# A minibinder against a Chromadorea MHD1 domain-containing protein

The target is an MHD1 domain-containing protein from Chromadorea, possibly just one domain of it. Its site is largely helical, mixing hydrophobic side chains with charged residues and a few loops.

Target sequence: MTWEGCNVFTSEKVLELASPPRASNVVSECAKACMQSTYQLLFDSCCEQGAPSSESVKFWFDFLDYMMRVIEDDKTVYGPSLNQFPQELNVGHLSAGTLWTLYKMDLKMALEEHATTKKCPTPEYMNLYFKVKGFYFKYVSDLPQYKQSIPEFPAWFIPFVMDWLNENDEHSMDILRNAYNRDKADNFPQTSDHTRFSNSVVDVFTQLNEALKLLKQVGSL

Starting binder: PPNYFDPNDTPAERRATERRYERIDRERERFNQRTLRRLRREYGTLRNPRLRRAADRLISRYGDSLAELLAEPRRERREELRRLE

Backbone model:
Amino acid sequence: MTWEGCNVFTSEKVLELASPPRASNVVSECAKACMQSTYQLLFDSCCEQGAPSSESVKFWFDFLDYMMRVIEDDKTVYGPSLNQFPQELNVGHLSAGTLWTLYKMDLKMALEEHATTKKCPTPEYMNLYFKVKGFYFKYVSDLPQYKQSIPEFPAWFIPFVMDWLNENDEHSMDILRNAYNRDKADNFPQTSDHTRFSNSVVDVFTQLNEALKLLKQVGSL
Amino acid sequence: PPNYFDPNDTPAERRATERRYERIDRERERFNQRTLRRLRREYGTLRNPRLRRAADRLISRYGDSLAELLAEPRRERREELRRLE
């Protein structure tokens, strides 16, 4: 998708926007409006390739790739033209801020719907979480309106982290039972200075610690 | 079926074997309790209350399962001892 339909930068509109008392504010609001229109075009284009589904979060995962492309193109294609104004305008910051604001609203609603339908495999939510986190810290966390705030999105993923952990519960108990039976068969060896029983029991505690680390990662900035 | 004791053992040998199993069980219980307490301390400091509760619930479920893992063989050993005597 392109910005060719946005005429905010025509010579007449540029002269109007360059009015000394309000030039930077008017240019900023026009750029935001263009980015809102771009978001809608991306959404519609992604829907043509596959609408959002309760059975997968792929739509939201792929949408971030398109958003990253737009932000990078805005930095390189339109940034030099806008930097000609008396007050410097950071187009990349405006693009990232506007797109993120719209995306986070739609993602929150989608995740709320997913939490009620429970049709999507839980590993997809974990993959989406890390992609959203990567996007946020690369493009959003340093923006003035977000720099001092605690992001809301980690909390949206907590139900899915809990579902993932609950799905693994029965398997973990089987591992524990089998570890004891192996220790009995081996006559309860001492395996290290730091463990008083078999490596299989140590492995189960390692697994628990990795699950707890995931909870911490979801809750951290 | 469990096979914790040699049926040809003397009563003294059988008591020594049971003491060895009890020592092993106590060592495992101490390690489990120490590890679970350390994890509760570490994850009890999470700022998000939902994550704190989720972590505590996960640790408690593992703790209950570990306790049953130790309790079940102890019951089996005691039952085997009764059959041999």

The 85-residue binder meets the site with two helices and nearby loops. Below, positions up to 85 are the binder's, and residues numbered 150 or higher are the target's. All structures and changes in binding are predictions, with nothing measured. Each round mutates the baseline, the best design so far.

## The two helix faces

Round 1 combines Y to H at position 21, I to T at position 24 and L to I at position 58. It ranks about the same, and the baseline stays. The smaller helix 1 residues give up target F188, while I58 keeps L212 and trades L208 for L165. New contacts elsewhere may offset the losses.

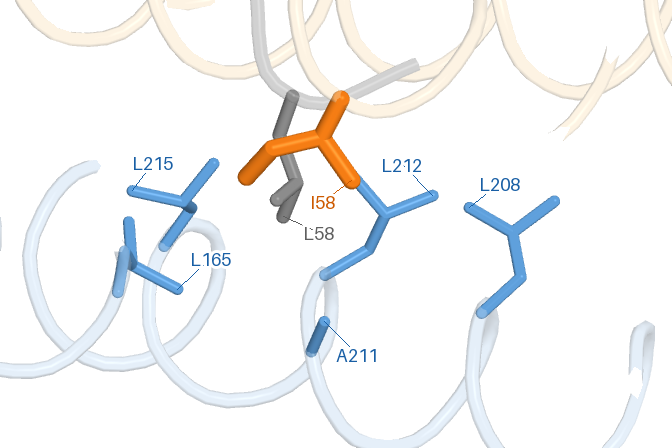
L to I at position 58 near target L165, L208 and L212, with the old side chain gray, the new one orange and target residues blue. Throughout, dashed lines are the polar contacts of just the one model drawn; the discussion ignores those that don't recur across predictions.

Round 2, R to A at position 61, is predicted to bind more weakly. R61 on helix 2 forms a salt bridge with target D169. Alanine has neither the reach nor the charge to keep it, which probably explains the loss.

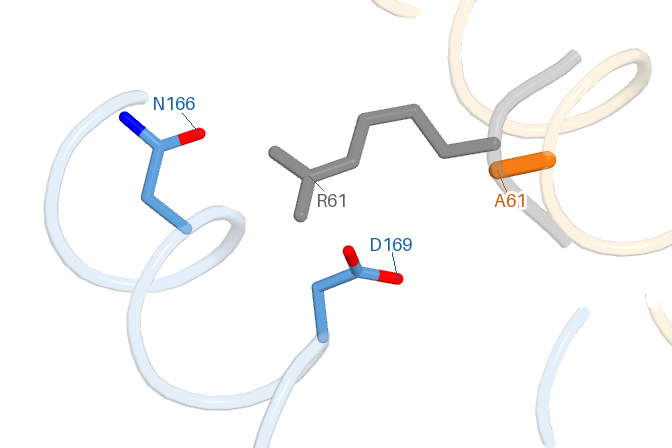
R to A at position 61, beside target N166 and D169.

Round 3, R to F at position 28, gives a large predicted loss. On helix 1, R28 pairs with target D183 and lies against F188 and F197. Phenylalanine touches only V201, suggesting that this acidic and aromatic patch suits a long, positive side chain.

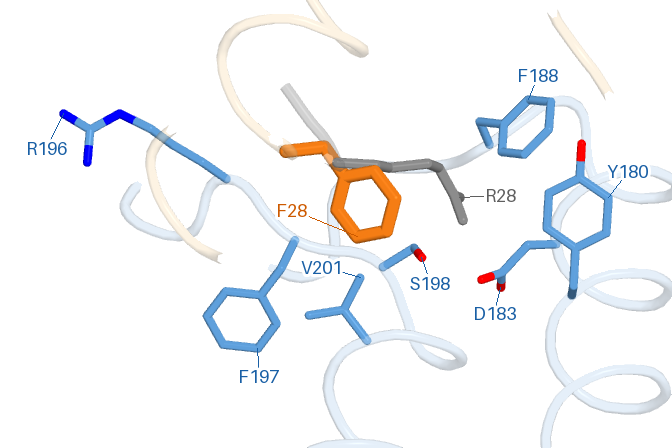
R to F at position 28, among target D183, F188, F197 and V201.

## Around target L208 and L212

Round 4, Y to Q at position 43, ranks worse. Near the end of helix 1, Y43 rests against target L212 and K216 and hydrogen bonds to the K213 backbone. Glutamine holds no lasting contact, so polarity alone seems a poor substitute for the ring.

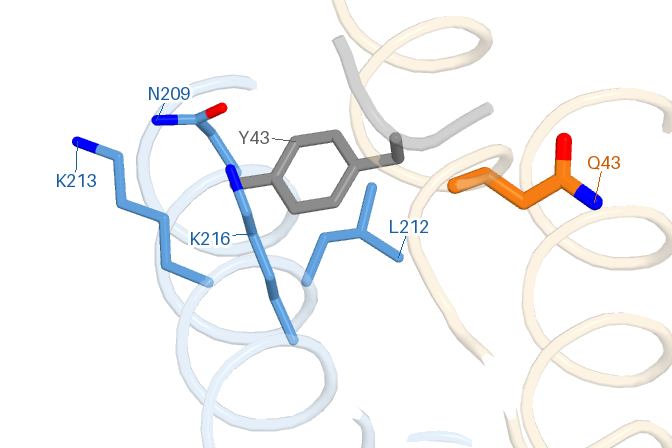
Y to Q at position 43, with target L212, K213 and K216.

Round 5, Y to V at position 62, is expected to hurt. From helix 2, tyrosine hydrogen bonds to target S172 and covers V204 and L208. Valine retains only L208 and is probably too short for this space.

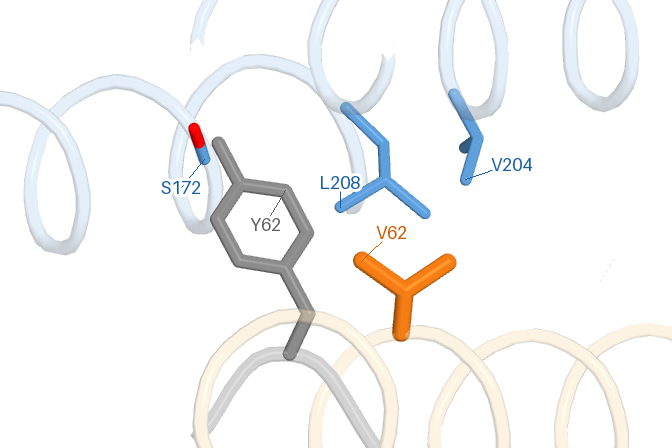
Y to V at position 62, facing target S172, V204 and L208.

Round 6 makes L to Q at position 39, N to S at position 48 and L to Y at position 58, and is predicted to bind worse. Q39 keeps target L208 and hydrogen bonds to N209, Y58 shifts to L165, and loop residue S48 loses a faint contact with I158. Positions 39 and 58 both leave L212, a plausible cost, though no mutation is isolated.

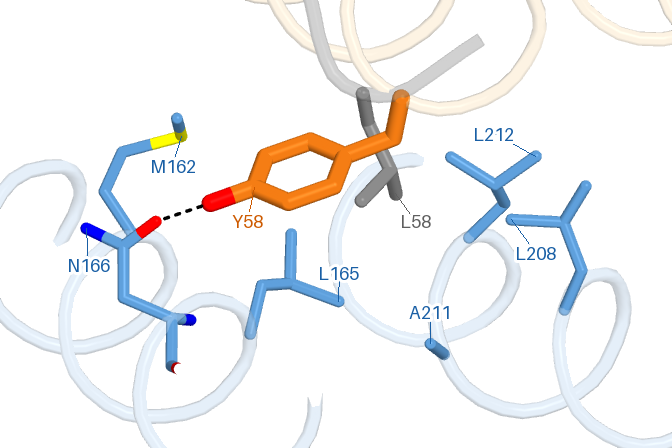
L to Y at position 58, near target L165, L208 and L212.

Round 7, Y to W at position 43, is a predicted loss. Tryptophan lies against target L212, K213 and K216, but the backbone hydrogen bond disappears and binder L46 leaves K216. Packing grows elsewhere, so together with round 4 this suggests that tyrosine's pairing of ring and hydroxyl matters more than bulk.

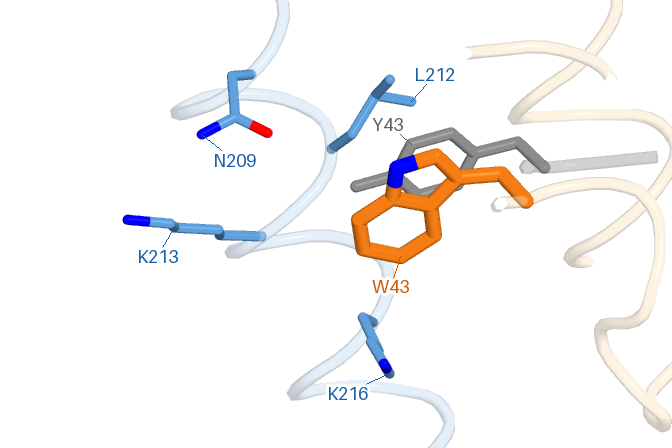
Y to W at position 43, beside target L212, K213 and K216.

Round 8, L to V at position 39, ranks worse. Leucine spans target L208 and L212 from helix 1, whereas valine only grazes L212. Hydrophobic character apparently needs enough reach here.

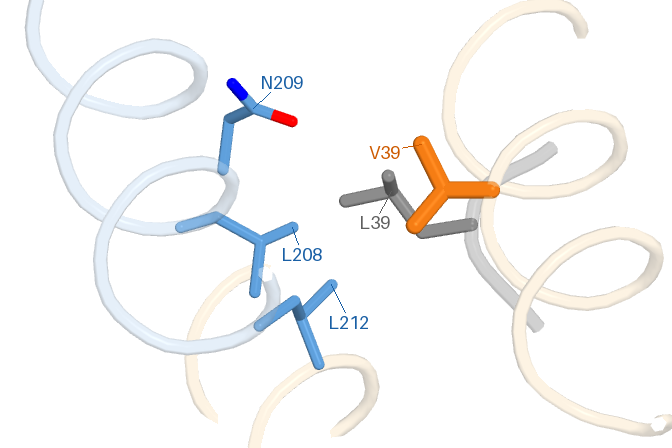
L to V at position 39, opposite target L208 and L212.

## The target's F197 loop and I158 patch

Round 9 brings N to Y at position 3, E to H at position 27 and R to F at position 28, and is expected to hurt. Position 3 moves its glancing contact from target K184 to N187, and H27 settles against R196. F28 keeps F197 but loses D183 and F188, so, as in round 3, removing arginine is the likely cost.

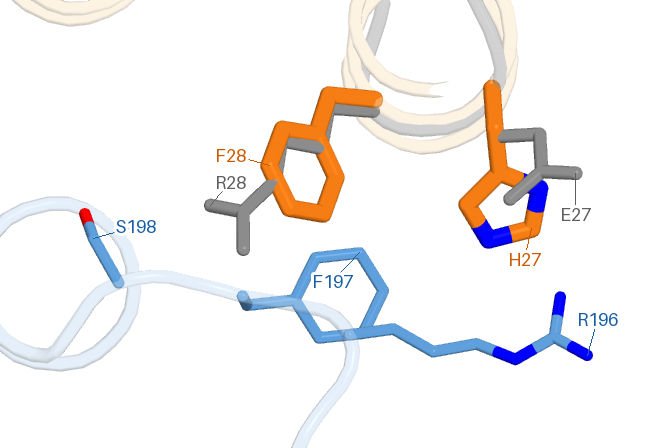
R to F at position 28 and E to H at position 27 near target R196 and F197, with the old binder overlaid on the new pose.

Round 10 combines E to A at position 27, F to L at position 31 and L to I at position 51, and ranks far worse. In the baseline, E27 brushes target R196, F31 meets F197 and F205, and L51 meets I158 and V218. The mutant cannot be placed reliably on the target, so contacts cannot explain the result.

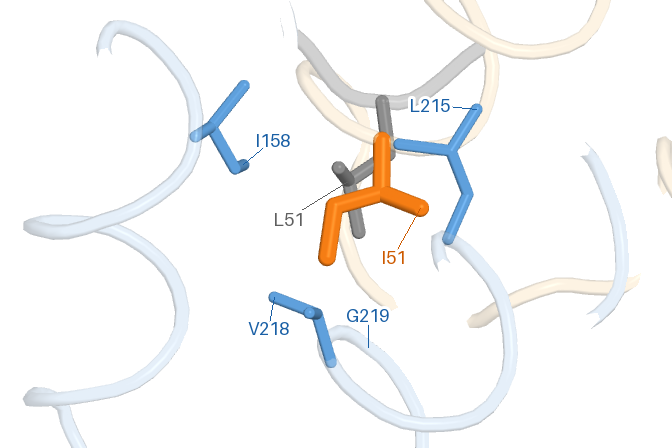
L to I at position 51, with target I158 and V218.

Round 11 makes F to D at position 31, E to R at position 42 and R to K at position 47. Predicted binding is essentially unchanged, and the baseline stays. D31 keeps target F197 but loses F205, R42 sits near the similarly charged K216, and K47 drops a marginal contact with I150. New packing of binder L46 on L215 and R50 on M162 may compensate.

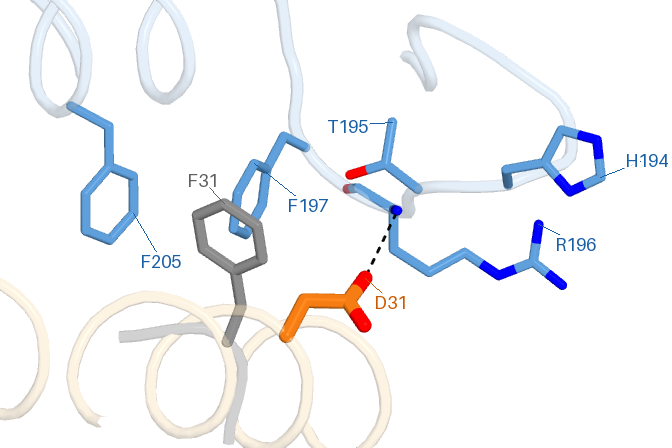
F to D at position 31, near target F197 and F205.

Round 12, with P to S at position 2 and R to H at positions 50 and 77, is predicted to bind more weakly. S2 loses a light touch on target K184, and position 77 has no stable contact either way. Where R50 leans on I158, H50 merely skims it and A155, one possible cause.

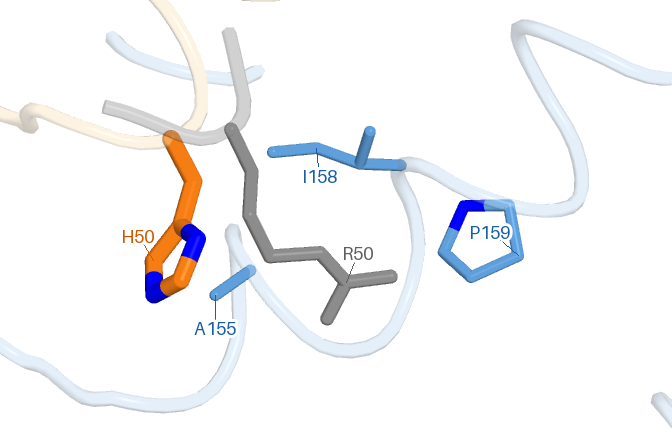
R to H at position 50, beside target A155 and I158.

## Helix 2 at target Y180 and K184

Round 13 combines E to Q at position 27, L to W at position 66 and L to D at position 70. It ranks better and becomes the baseline. W66 keeps target L176 and exchanges F205 for Y180 and V201. D70 touches and hydrogen bonds to Y180, where leucine had no lasting partner, while Q27 stays peripheral near R196. Engaging Y180 through both packing and polar contact plausibly helps, but the three mutations share the credit.

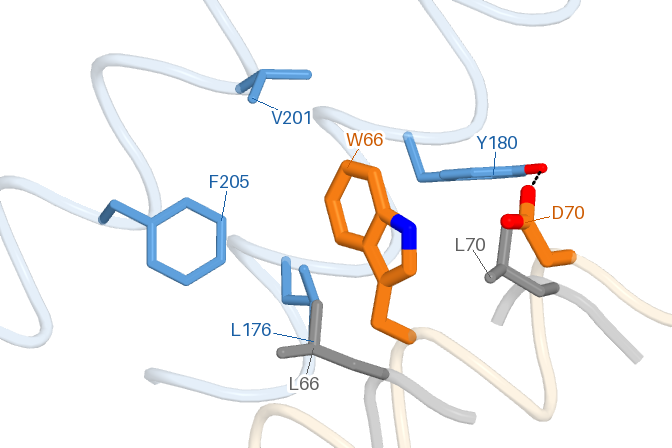
L to W at position 66 and L to D at position 70, with target L176, Y180 and V201.

Round 14, E to V at position 76, is a predicted loss. In the new baseline, E76 forms a salt bridge with target K184. Uncharged valine makes no stable contact, suggesting that the charge pair contributes.

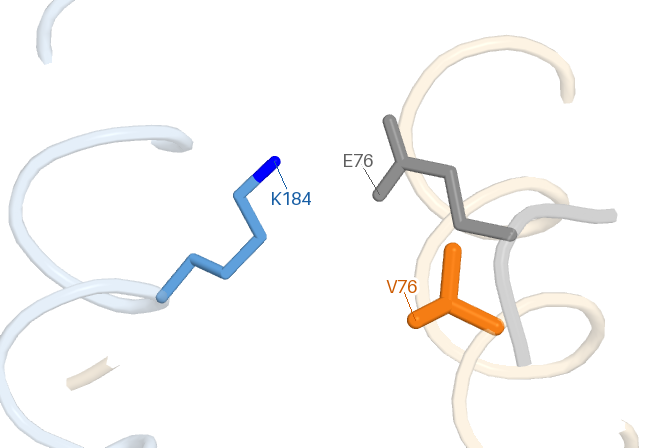
E to V at position 76, opposite target K184.

Round 15, P to T at position 73, is expected to help and is carried forward. Threonine keeps proline's contact with target K184, adds F188 and hydrogen bonds to Y180, although binder Y43 loses a bond to N209 gained in round 13. Its hydroxyl likely suits this spot, and removing proline may also ease the helix.

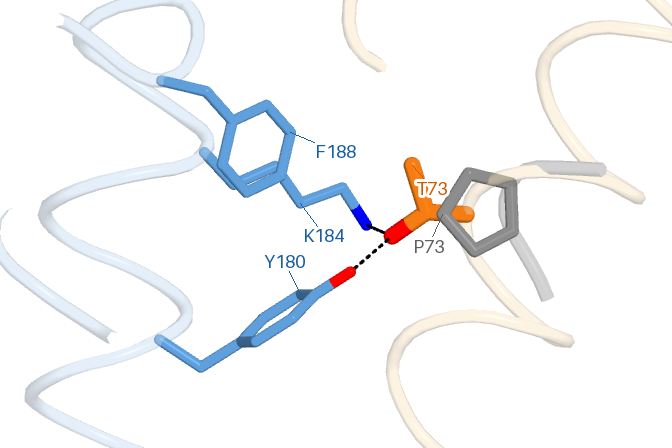
P to T at position 73, among target Y180, K184 and F188.

## The loop between the helices

Round 16, L to I at position 46, is predicted to bind more tightly and is kept. Leucine touches only target K216, while isoleucine also reaches L215 and G219. The backbones of binder R47 and N48 now hydrogen bond to S220 and G219, respectively, and Y43 regains N209, though E42 loses a salt bridge to K216. Branching nearer the backbone may settle the loop against the target's C-terminal end.

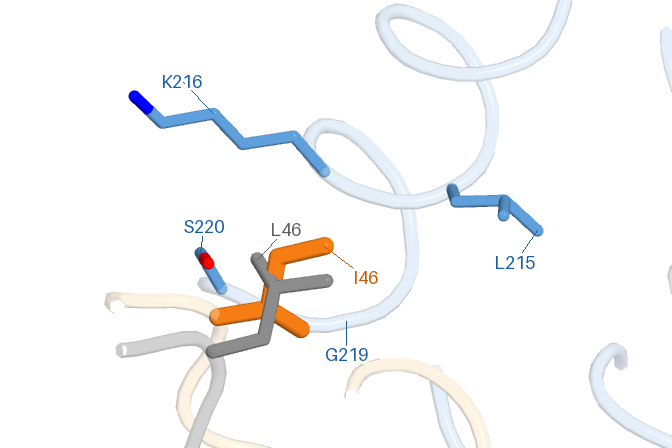
L to I at position 46, near target L215, K216, G219 and S220.

## The whole interface

The best design carries Q27, I46, W66, D70 and T73. It ranks far better than the start, and its interface is predicted with confidence.

Final binder: PPNYFDPNDTPAERRATERRYERIDRQRERFNQRTLRRLRREYGTIRNPRLRRAADRLISRYGDSWAELDAETRRERREELRRLE

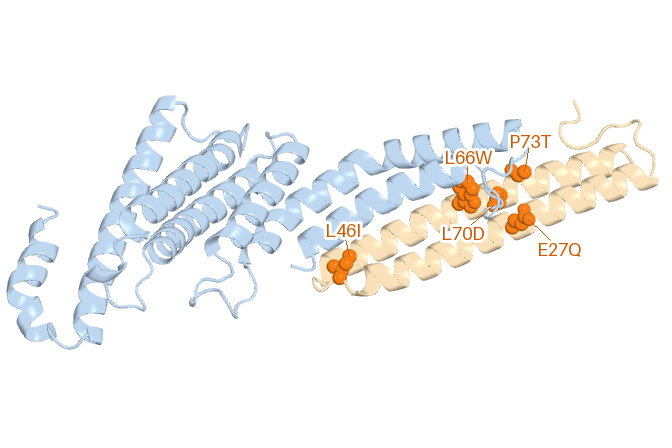
The final complex, with the target pale blue, the binder pale orange and side chains that differ from the start as orange spheres.

The predictions favor hydrophobic side chains against target L208 and L212: leucine at position 39, and leucine or perhaps isoleucine at 58. They favor tyrosines at 43 and 62, and isoleucine at 46 in the loop. Around target Y180, they prefer a large aromatic at 66 together with hydrogen-bonding residues at 70 and 73. Binder R61 and E76 supply charges opposite to target D169 and K184. Arginine is also preferred to phenylalanine at 28, although in the final model it keeps only its packing on F188.

The changes to avoid, on these predictions, are removing those charges, shortening positions 39 or 62 to valine, and replacing Y43 with either a flexible amide or a bulkier ring that lacks its hydroxyl.